Fitting a nanobody to an XdhC/CoxI family protein

A tyrosine on a helix, with glutamates nearby and a short strand alongside, marks the site considered here on an XdhC/CoxI family protein from Actinomycetes. The binder is a nanobody of 120 residues. All structures and outcomes below come from computational predictions of the interface, and none is measured.

The target sequence is MQDVLADLVKIWRSGGTAGVGTVVRTFSSAPRSPGAYMVVAPDGSVSGSVSGGCVESAVYELATETIQTGKPTLTRYGVSDDDAFAVGLTCGGTIDIFTEAISEKTFSDLGLVAEAIADHRPVAVATVIAHTVADEVGRRLVITPDDVSGTLGSSRMDGAVVDDARGLLASGRSEVLSYGPNGQRRGEGMAVFVASHAPRPRMLVFGAIDFAAAVAEQG

The starting nanobody is QGQLVESGGGLVQPGGSLRLSCADAGDISGLLFMAWYRQAPGKERELVARIFGSGRTVYADFVKGRFTISRDNAKSTLYLQMNSLKPEDTAMYYCARLDLSSSSRGKWYWGQGTRVTVSA

Predicted complex (target, then binder):
Amino acid sequence: MQDVLADLVKIWRSGGTAGVGTVVRTFSSAPRSPGAYMVVAPDGSVSGSVSGGCVESAVYELATETIQTGKPTLTRYGVSDDDAFAVGLTCGGTIDIFTEAISEKTFSDLGLVAEAIADHRPVAVATVIAHTVADEVGRRLVITPDDVSGTLGSSRMDGAVVDDARGLLASGRSEVLSYGPNGQRRGEGMAVFVASHAPRPRMLVFGAIDFAAAVAEQG
Amino acid sequence: QGQLVESGGGLVQPGGSLRLSCADAGDISGLLFMAWYRQAPGKERELVARIFGSGRTVYADFVKGRFTISRDNAKSTLYLQMNSLKPEDTAMYYCARLDLSSSSRGKWYWGQGTRVTVSA
């Protein structure tokens, strides 16, 4: 995953625009978890994967188009579980994919995210993937345990999403959260995908404070 | 997945036509796109045309309207029909294919190229 991020950052720092498709929700045994993504460069090169081969061609084409249009799209791809034996469990289920153009203009804080991940510091990215007002789609917050960058448009929206995103970050989970159009916790009309990037746990060995390293290597 | 093999290049007068072919032994499974690229002496390789697995096409600005990319899936062959050729189209033309891969990156395949020369 760091190799995919490095490819994205290279395009971004060069002043270019990448087409990026991200798995935001899955229903049943999908091949990739929420937060998996695929990066399409302006030259057509590709990094990453969203479905292990099932929908990559469709997502690739949409991501390539998105480089030119700048229009984000939330698309649901359904794969029959009855077809699972040819394309197996890797293609079963239903996947929601958010496709967007990433550039310095559309994601000015990408550098902060890349830096945090490289330094093994926790960071979450909250992105509006659906909204009753189309122009709100693509708004973003970059969230650490101690800081926030960006805005979704109001203190209420930001506060609600930041609080929930920090909870997801603490548990290392990525998922879609639903709100009313202005951040109401009991509403509908705004969907926010929270991509959590938490460092691996460490494991304490012989008095050293590094629990996660030993546990991660066992499983 | 074998080597991509181009043919159909040659010497042609300005205003003439050529049809480039690319034999592609791979099947359509896992295909992201096929494309034609070109490289003139002393210049960088550049995209000419791209065709996605869906059949949708994209053309570089300099060739739109004069060239047509197509793929015959039954024959596993990619074509570039080149009309109204100009001296600036003189270049080595390369067939390319980009496939899905189990790694974190797509896999490129390139042919050896076929030369197109447009001169009086």
């Amino acid at each position: 995953m760091q190799d995919v991020l490095a490819d994205l950052v290279k395009i971004w720092r060069s002043g270019g625009t990448a087409g990026v498709g991200t798995v935001v929700r899955t229903f049943s045994s999908a091949p990739r978890s929420p937060g998996a993504y695929m990066v399409v460069a302006p030259d057509g090169s590709v990094s990453g994967s969203v479905s292990g081969g099932c929908v990559e061609s469709a997502v690739y084409e949409l991501a390539t188009e998105t480089i030119q249009t700048g229009k984000p799209t939330l698309t649901r791809y359904g794969v029959s579980d009855d077809d699972a034996f040819a394309v197996g469990l890797t293609c079963g289920g239903t996947i929601d994919i958010f496709t967007e153009a990433i550039s310095e203009k559309t994601f000015s804080d990408l550098g902060l995210v890349a830096e945090a991940i490289a330094d093994h510091r926790p960071v979450a990215v909250a992105t509006v993937i659906a909204h009753t007002v189309a122009d709100e789609v693509g708004r973003r917050l970059v969230i650490t345990p101690d800081d926030v960058s960006g805005t979704l448009g109001s203190s209420r929206m930001d506060g609600a999403v930041v609080d929930d995103a920090r909870g997801l970050l603490a548990s290392g989970r990525s998922e879609v959260l639903s709100y009313g159009p202005n951040g109401q916790r009991r509403g509908e009309g705004m969907a926010v995908f929270v991509a959590s990037h938490a460092p691996r746990p460490r494991m304490l060995v012989f008095g050293a404070i590094d629990f996660a390293a030993a546990v991660a290597e066992q499983g | 997945q074998g080597q991509l093999v181009e043919s159909g290049g040659g010497l042609v007068q300005p205003g003439g036509s050529l049809r480039l072919s690319c034999a592609d032994a791979g099947d359509i499974s896992g295909l992201l796109f096929m494309a034609w690229y070109r490289q003139a002496p002393g210049k960088e390789r550049e995209l000419v045309a791209r065709i996605f697995g869906s059949g949708r096409t994209v053309y570089a600005d300099f060739v739109k309207g004069r060239f047509t990319i197509s793929r015959d899936n039954a024959k596993s062959t990619l074509y570039l029909q080149m009309n109204s050729l100009k001296p600036e189209d003189t270049a080595m033309y390369y067939c390319a294919r980009l496939d899905l891969s189990s790694s974190s990156r797509g896999k490129w395949y390139w042919g050896q190229g076929t030369r197109v020369t447009v001169s009086a």

Numbering runs sequentially along each chain, without an antibody scheme. The tyrosine is target Y60, and the nanobody meets it with all three binding loops, CDR1, CDR2 and CDR3. Every mutation is in the nanobody, and each variant is made from the best design so far, called the incumbent.

In the starting design, L32 of CDR1 rests on target E56, S57 and Y60, its neighbour F33 on target G44 and Y60, and R105 of CDR3 forms a salt bridge with target D7. Does L32D/F33L/R105L bring about stronger predicted binding? No, it weakens greatly, and no reliable pose emerges. Placing aspartate near a glutamate while removing a salt bridge is plausibly costly, though the three effects cannot be separated.

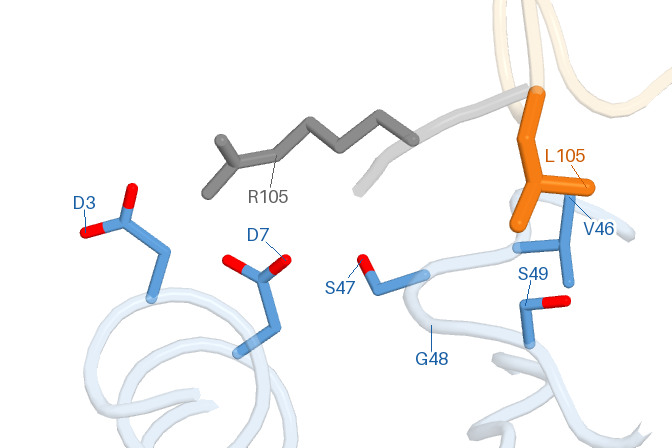
R105L is overlaid on the earlier pose near target D7 and V46 to S49, with the old side chain gray, the new one orange and target residues blue. Here and below, any dashes link polar atoms that lie close in one sampled model; some don't hold up in repeat predictions, and the text doesn't count them.

In CDR2, F52 lies against target Y60, E61 and T64, and R56 pairs its charge with E61, while L98 of CDR3 contacts Y60. Does F52Y/R56H/L98V improve modelled binding? No, it makes it far worse, leaving the nanobody without a clear placement. Histidine is shorter than arginine and mostly uncharged, so it probably gives up the salt bridge, and valine may fall short of the tyrosine.

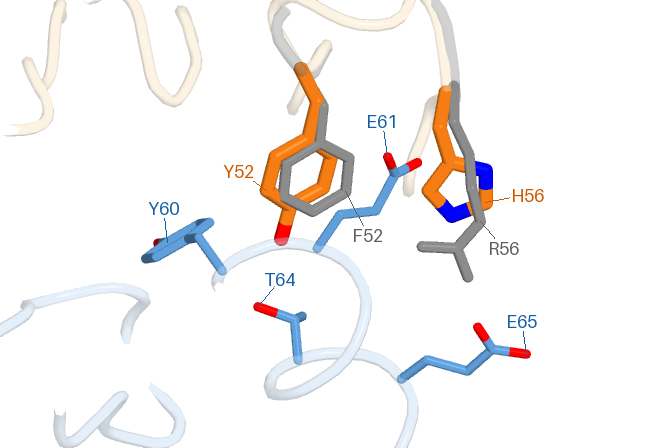
F52Y and R56H are overlaid on the earlier pose beside target Y60, E61, T64 and E65.

The nanobody's G30 in CDR1 and G53 in CDR2 make no lasting contact, whereas S104 in CDR3 shares a backbone hydrogen bond with target G48. True or false: G30N/G53F/S104G strengthens predicted binding? False; it gets much weaker, with no trustworthy pose. The loops may accommodate the added side chains poorly, but the contacts offer no explanation.

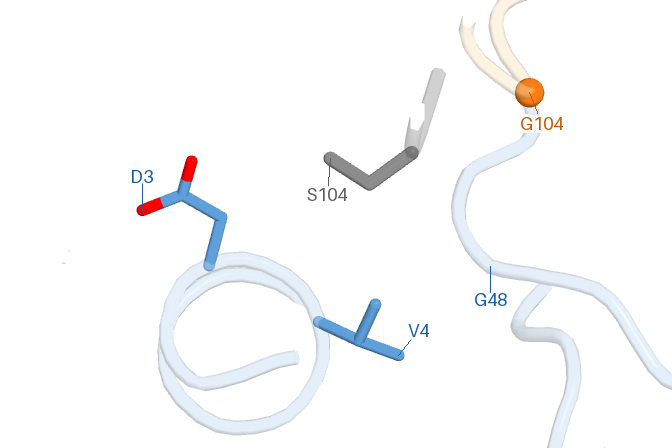
S104G is shown with target D3, V4 and G48.

L98 sits against target Y60. Is L98W an upgrade over the incumbent? No, it is a large predicted downgrade, and the complex has no dependable arrangement. Since this mutation comes alone, the loss belongs to position 98, where the space beside the tyrosine seems to suit leucine's shape better than a broad, rigid ring system.

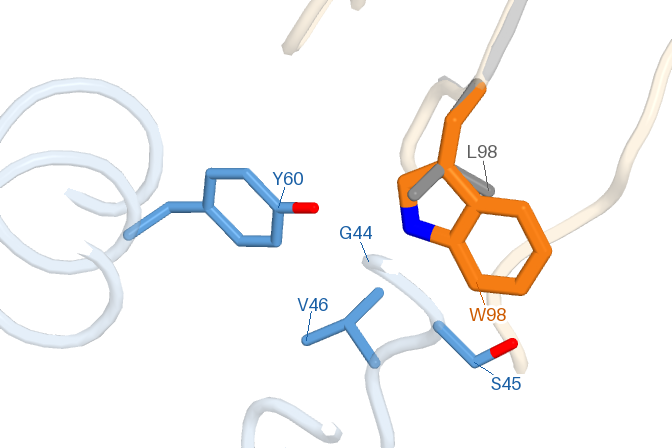
L98W is overlaid on the earlier pose among target G44, S45, V46 and Y60.

Neither M34 in CDR1 nor G53 in CDR2 touches the target steadily, and S104 bonds through its backbone to target G48. What happens to binding in the M34K/G53K/S104G variant? It is predicted to rise sharply, and this becomes the incumbent. The pose shifts: the backbone of L32 gains a hydrogen bond to target S57, and S54 of CDR2 loses one to target E61. K34 makes no steady contact, K53 grazes target G53 and S57, and G104 keeps the backbone bond. The lysines may complement the acidic helix, and glycine may relax CDR3. Yet S104G also appears in an earlier losing variant, so it guarantees nothing.

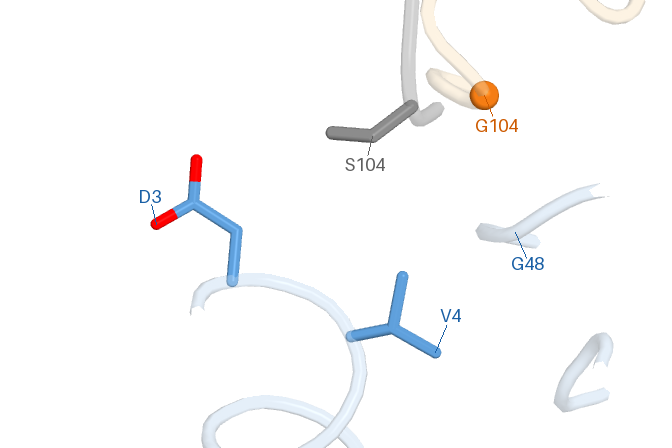
S104G appears beside target D3, V4 and G48.

The new G104 holds target G48 backbone to backbone. Does G104A give stronger binding than the incumbent's? No, computed binding falls steeply. The hydrogen bond survives, so the contacts do not account for the loss. Glycine may allow a backbone conformation or close approach that even a methyl group hinders.

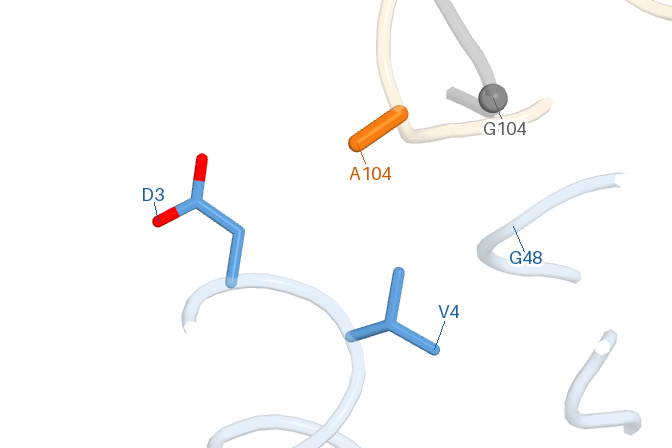
G104A is shown with target D3, V4 and G48.

In CDR2, R50 brushes target G44, Y60 and T64, and S54 now has no regular partner. L98 nestles against target V46 and Y60. Does R50Y/S54L/L98Y improve binding? No, the prediction is far worse and yields no convincing pose. Crowding around the target tyrosine is a reasonable guess, consistent with L98W, although any of the three mutations could contribute.

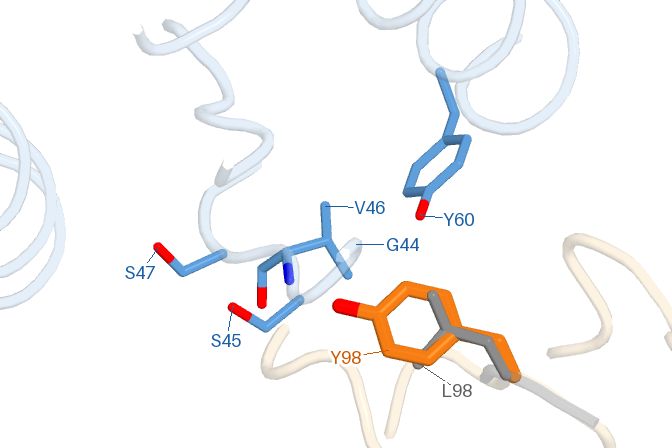
L98Y is overlaid on the earlier pose near target G44 to S47 and Y60.

K53 lightly touches target G53 and S57, V58 of CDR2 has no steady contact, and L98 meets target V46 and Y60. True or false: K53F/V58T/L98I strengthens binding? False; modelled binding gets much weaker. F53 reaches target V87, T58 stays unengaged, and I98 only skims target G44 to V46 and Y60. F52 gains target T64 and S54 regains its bond to target E61, but L32 loses its bond to target S57. Looser packing at 98 or the lost positive charge may outweigh the new contacts.

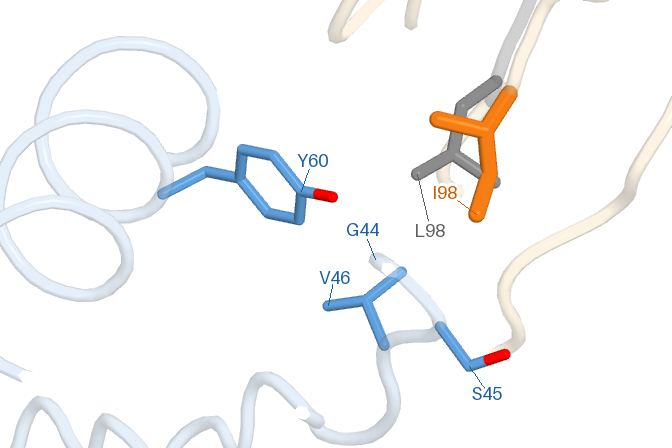
L98I is shown among target G44, S45, V46 and Y60.

R50 has only glancing contacts around target Y60, R56 makes the salt bridge to target E61, and R105 no longer has a stable partner. Is R50Y/R56P/R105S an upgrade for binding? No, it is expected to be a steep downgrade, and no pose is well supported. Removing three arginines probably reduces attraction to an acidic site, and proline may also distort CDR2.

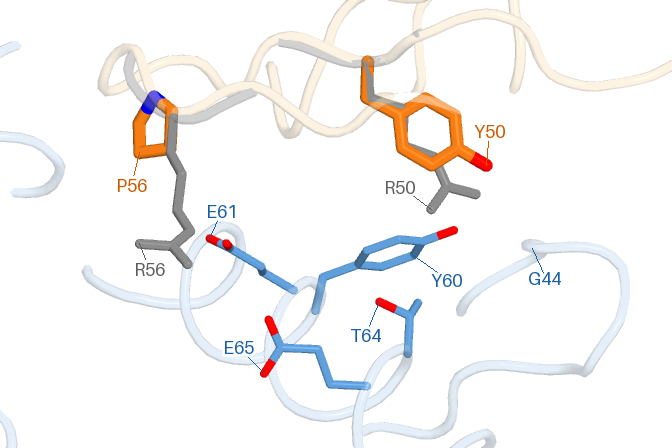
R50Y and R56P are overlaid on the earlier pose with target G44, Y60, E61, T64 and E65.

L100 in CDR3 tucks against target M38, V46 and E56. What happens to binding in the L100R variant? It is predicted to weaken severely, and the placement becomes uncertain. Although a glutamate is close, methionine and valine make this patch partly hydrophobic, and burying a long, charged side chain there likely costs more than a salt bridge could repay.

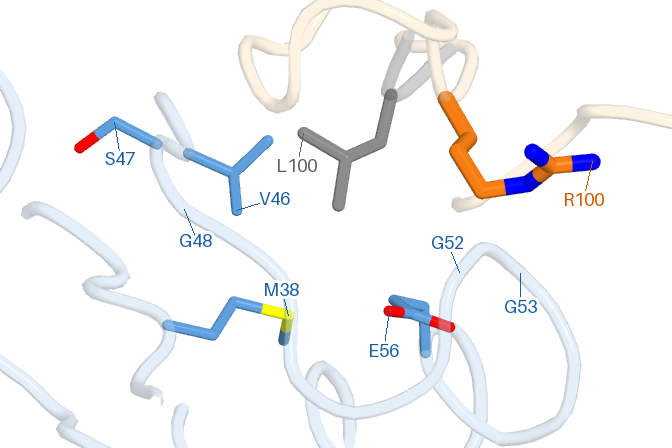
L100R is shown with target residues including M38, V46 and E56.

F52 covers target Y60 and E61, R56 pairs with that glutamate, and G104 bonds to the backbone of target G48. Does F52M/R56A/G104L bring about stronger binding? No, modelled binding weakens greatly. M52 keeps target E61 but loses the tyrosine, and A56 hardly reaches the glutamate, so the salt bridge is gone. L104 retains the backbone bond and also leans on target G48. The thinner CDR2 contacts probably hurt, and G104A suggests that giving up the glycine does too.

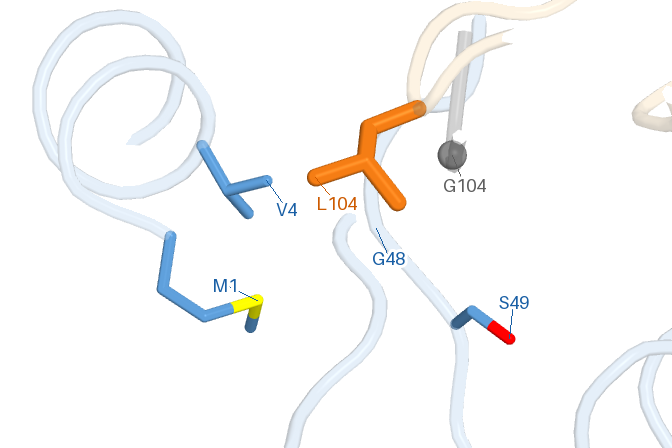
G104L is shown with target M1, V4, G48 and S49.

W108 in CDR3 just reaches target G44 and S45. Does W108P improve binding? No, computed binding gets worse, though by less than in the preceding losses. P108 settles against both residues, and the neighbouring K107 gains contact with target S45. These contacts do not explain the decline; proline's constraint on the backbone might.

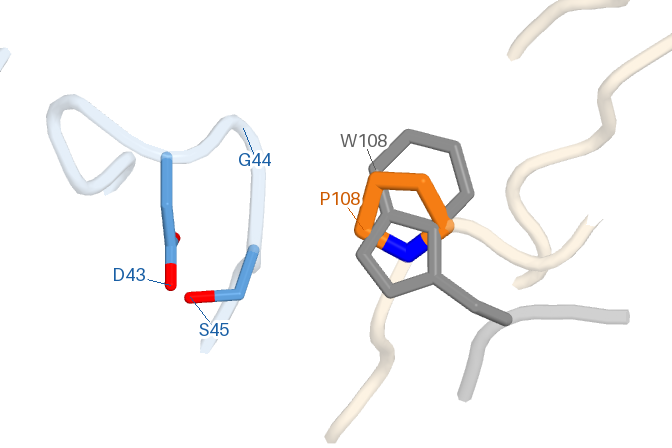
W108P appears beside target D43, G44 and S45.

F33 rests on target Y60, K53 grazes target G53 and S57, and G104 holds target G48 through the backbone. True or false: F33I/K53H/G104Y strengthens binding? False; predicted binding gets weaker. In a shifted pose, I33 meets target S57 and Y60, H53 meets target S57, and Y104 keeps the backbone bond. R50 now lies against target Y60 and hydrogen bonds to it, and F52 gains target T64. However, L32 loses its packing against target E56 and S57 and its bond to the latter. Displacing that leucine or losing the glycine may cost more than the new contacts return.

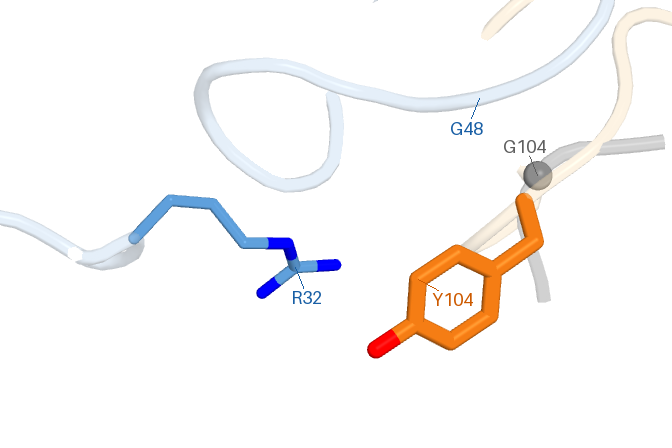
G104Y is shown with target R32 and G48.

T57 and V58 in CDR2 and S101 in CDR3 have no lasting contact with the target. Is T57P/V58E/S101D an upgrade over the incumbent? Yes, it is a predicted upgrade, and all three mutations carry forward. None of the new residues engages the target steadily either. Elsewhere, K53 settles onto target S57 and S54 recovers its hydrogen bond to target E61, while L32 gives up its packing against target E56 and its bond to target S57. The benefit is probably indirect, perhaps through loop shape, and cannot be assigned to one mutation.

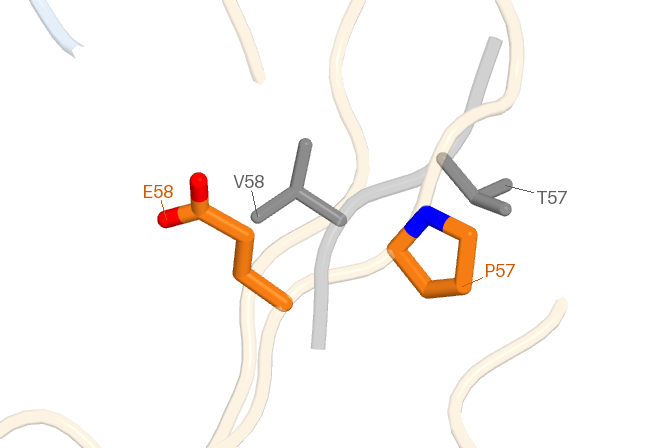
T57P and V58E are shown with no target residue near enough to draw.

F33 of CDR1 still lies against target Y60. What happens to binding in the F33A variant? It is predicted to go up, making this the incumbent. A33 scarcely reaches the tyrosine, but L32 regains target E56, F52 gains target T64, and W108 rests on target G44. Removing the ring seems to let the surrounding residues sit closer. Leucine and isoleucine here may free less room, though both come with other mutations that obscure their effect.

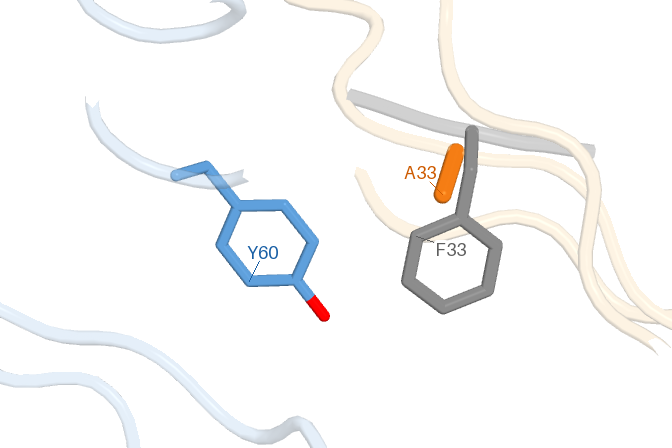
F33A is shown beside target Y60.

This last variant is the best overall and is predicted to bind far better than the start, with a confidently modelled interface. It carries F33A/M34K/G53K/T57P/V58E/S101D/S104G.

Its sequence is QGQLVESGGGLVQPGGSLRLSCADAGDISGLLAKAWYRQAPGKERELVARIFKSGRPEYADFVKGRFTISRDNAKSTLYLQMNSLKPEDTAMYYCARLDLDSSGRGKWYWGQGTRVTVSA

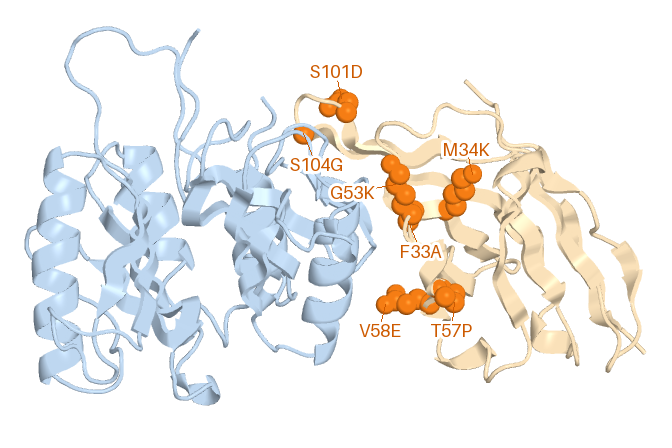
The final complex is shown with the target pale blue, the nanobody pale orange and the side chains that differ from the start as orange spheres.

Against this target, the predictions favor a hydrophobic cluster, nanobody L32, F52, L98 and L100, spread over target V46 and the helix face around Y60. Polar CDR2 residues border it: R56 forms a salt bridge and S54 a hydrogen bond with target E61, R50 bonds to target Y60, and K53 rests on target S57. In CDR3, G104 and G106 pair backbone to backbone with target G48 and V46, the backbone of S102 bonds to target R32, and W108 engages target G44 and S45.

The predictions also favor small residues in two places, alanine over phenylalanine at 33 and glycine at 104. They argue against a large aromatic at 98, arginine at 100 and proline at 108. Less certainly, because those mutations come in groups, they discourage an acid at 32 and any loss of the R56 salt bridge.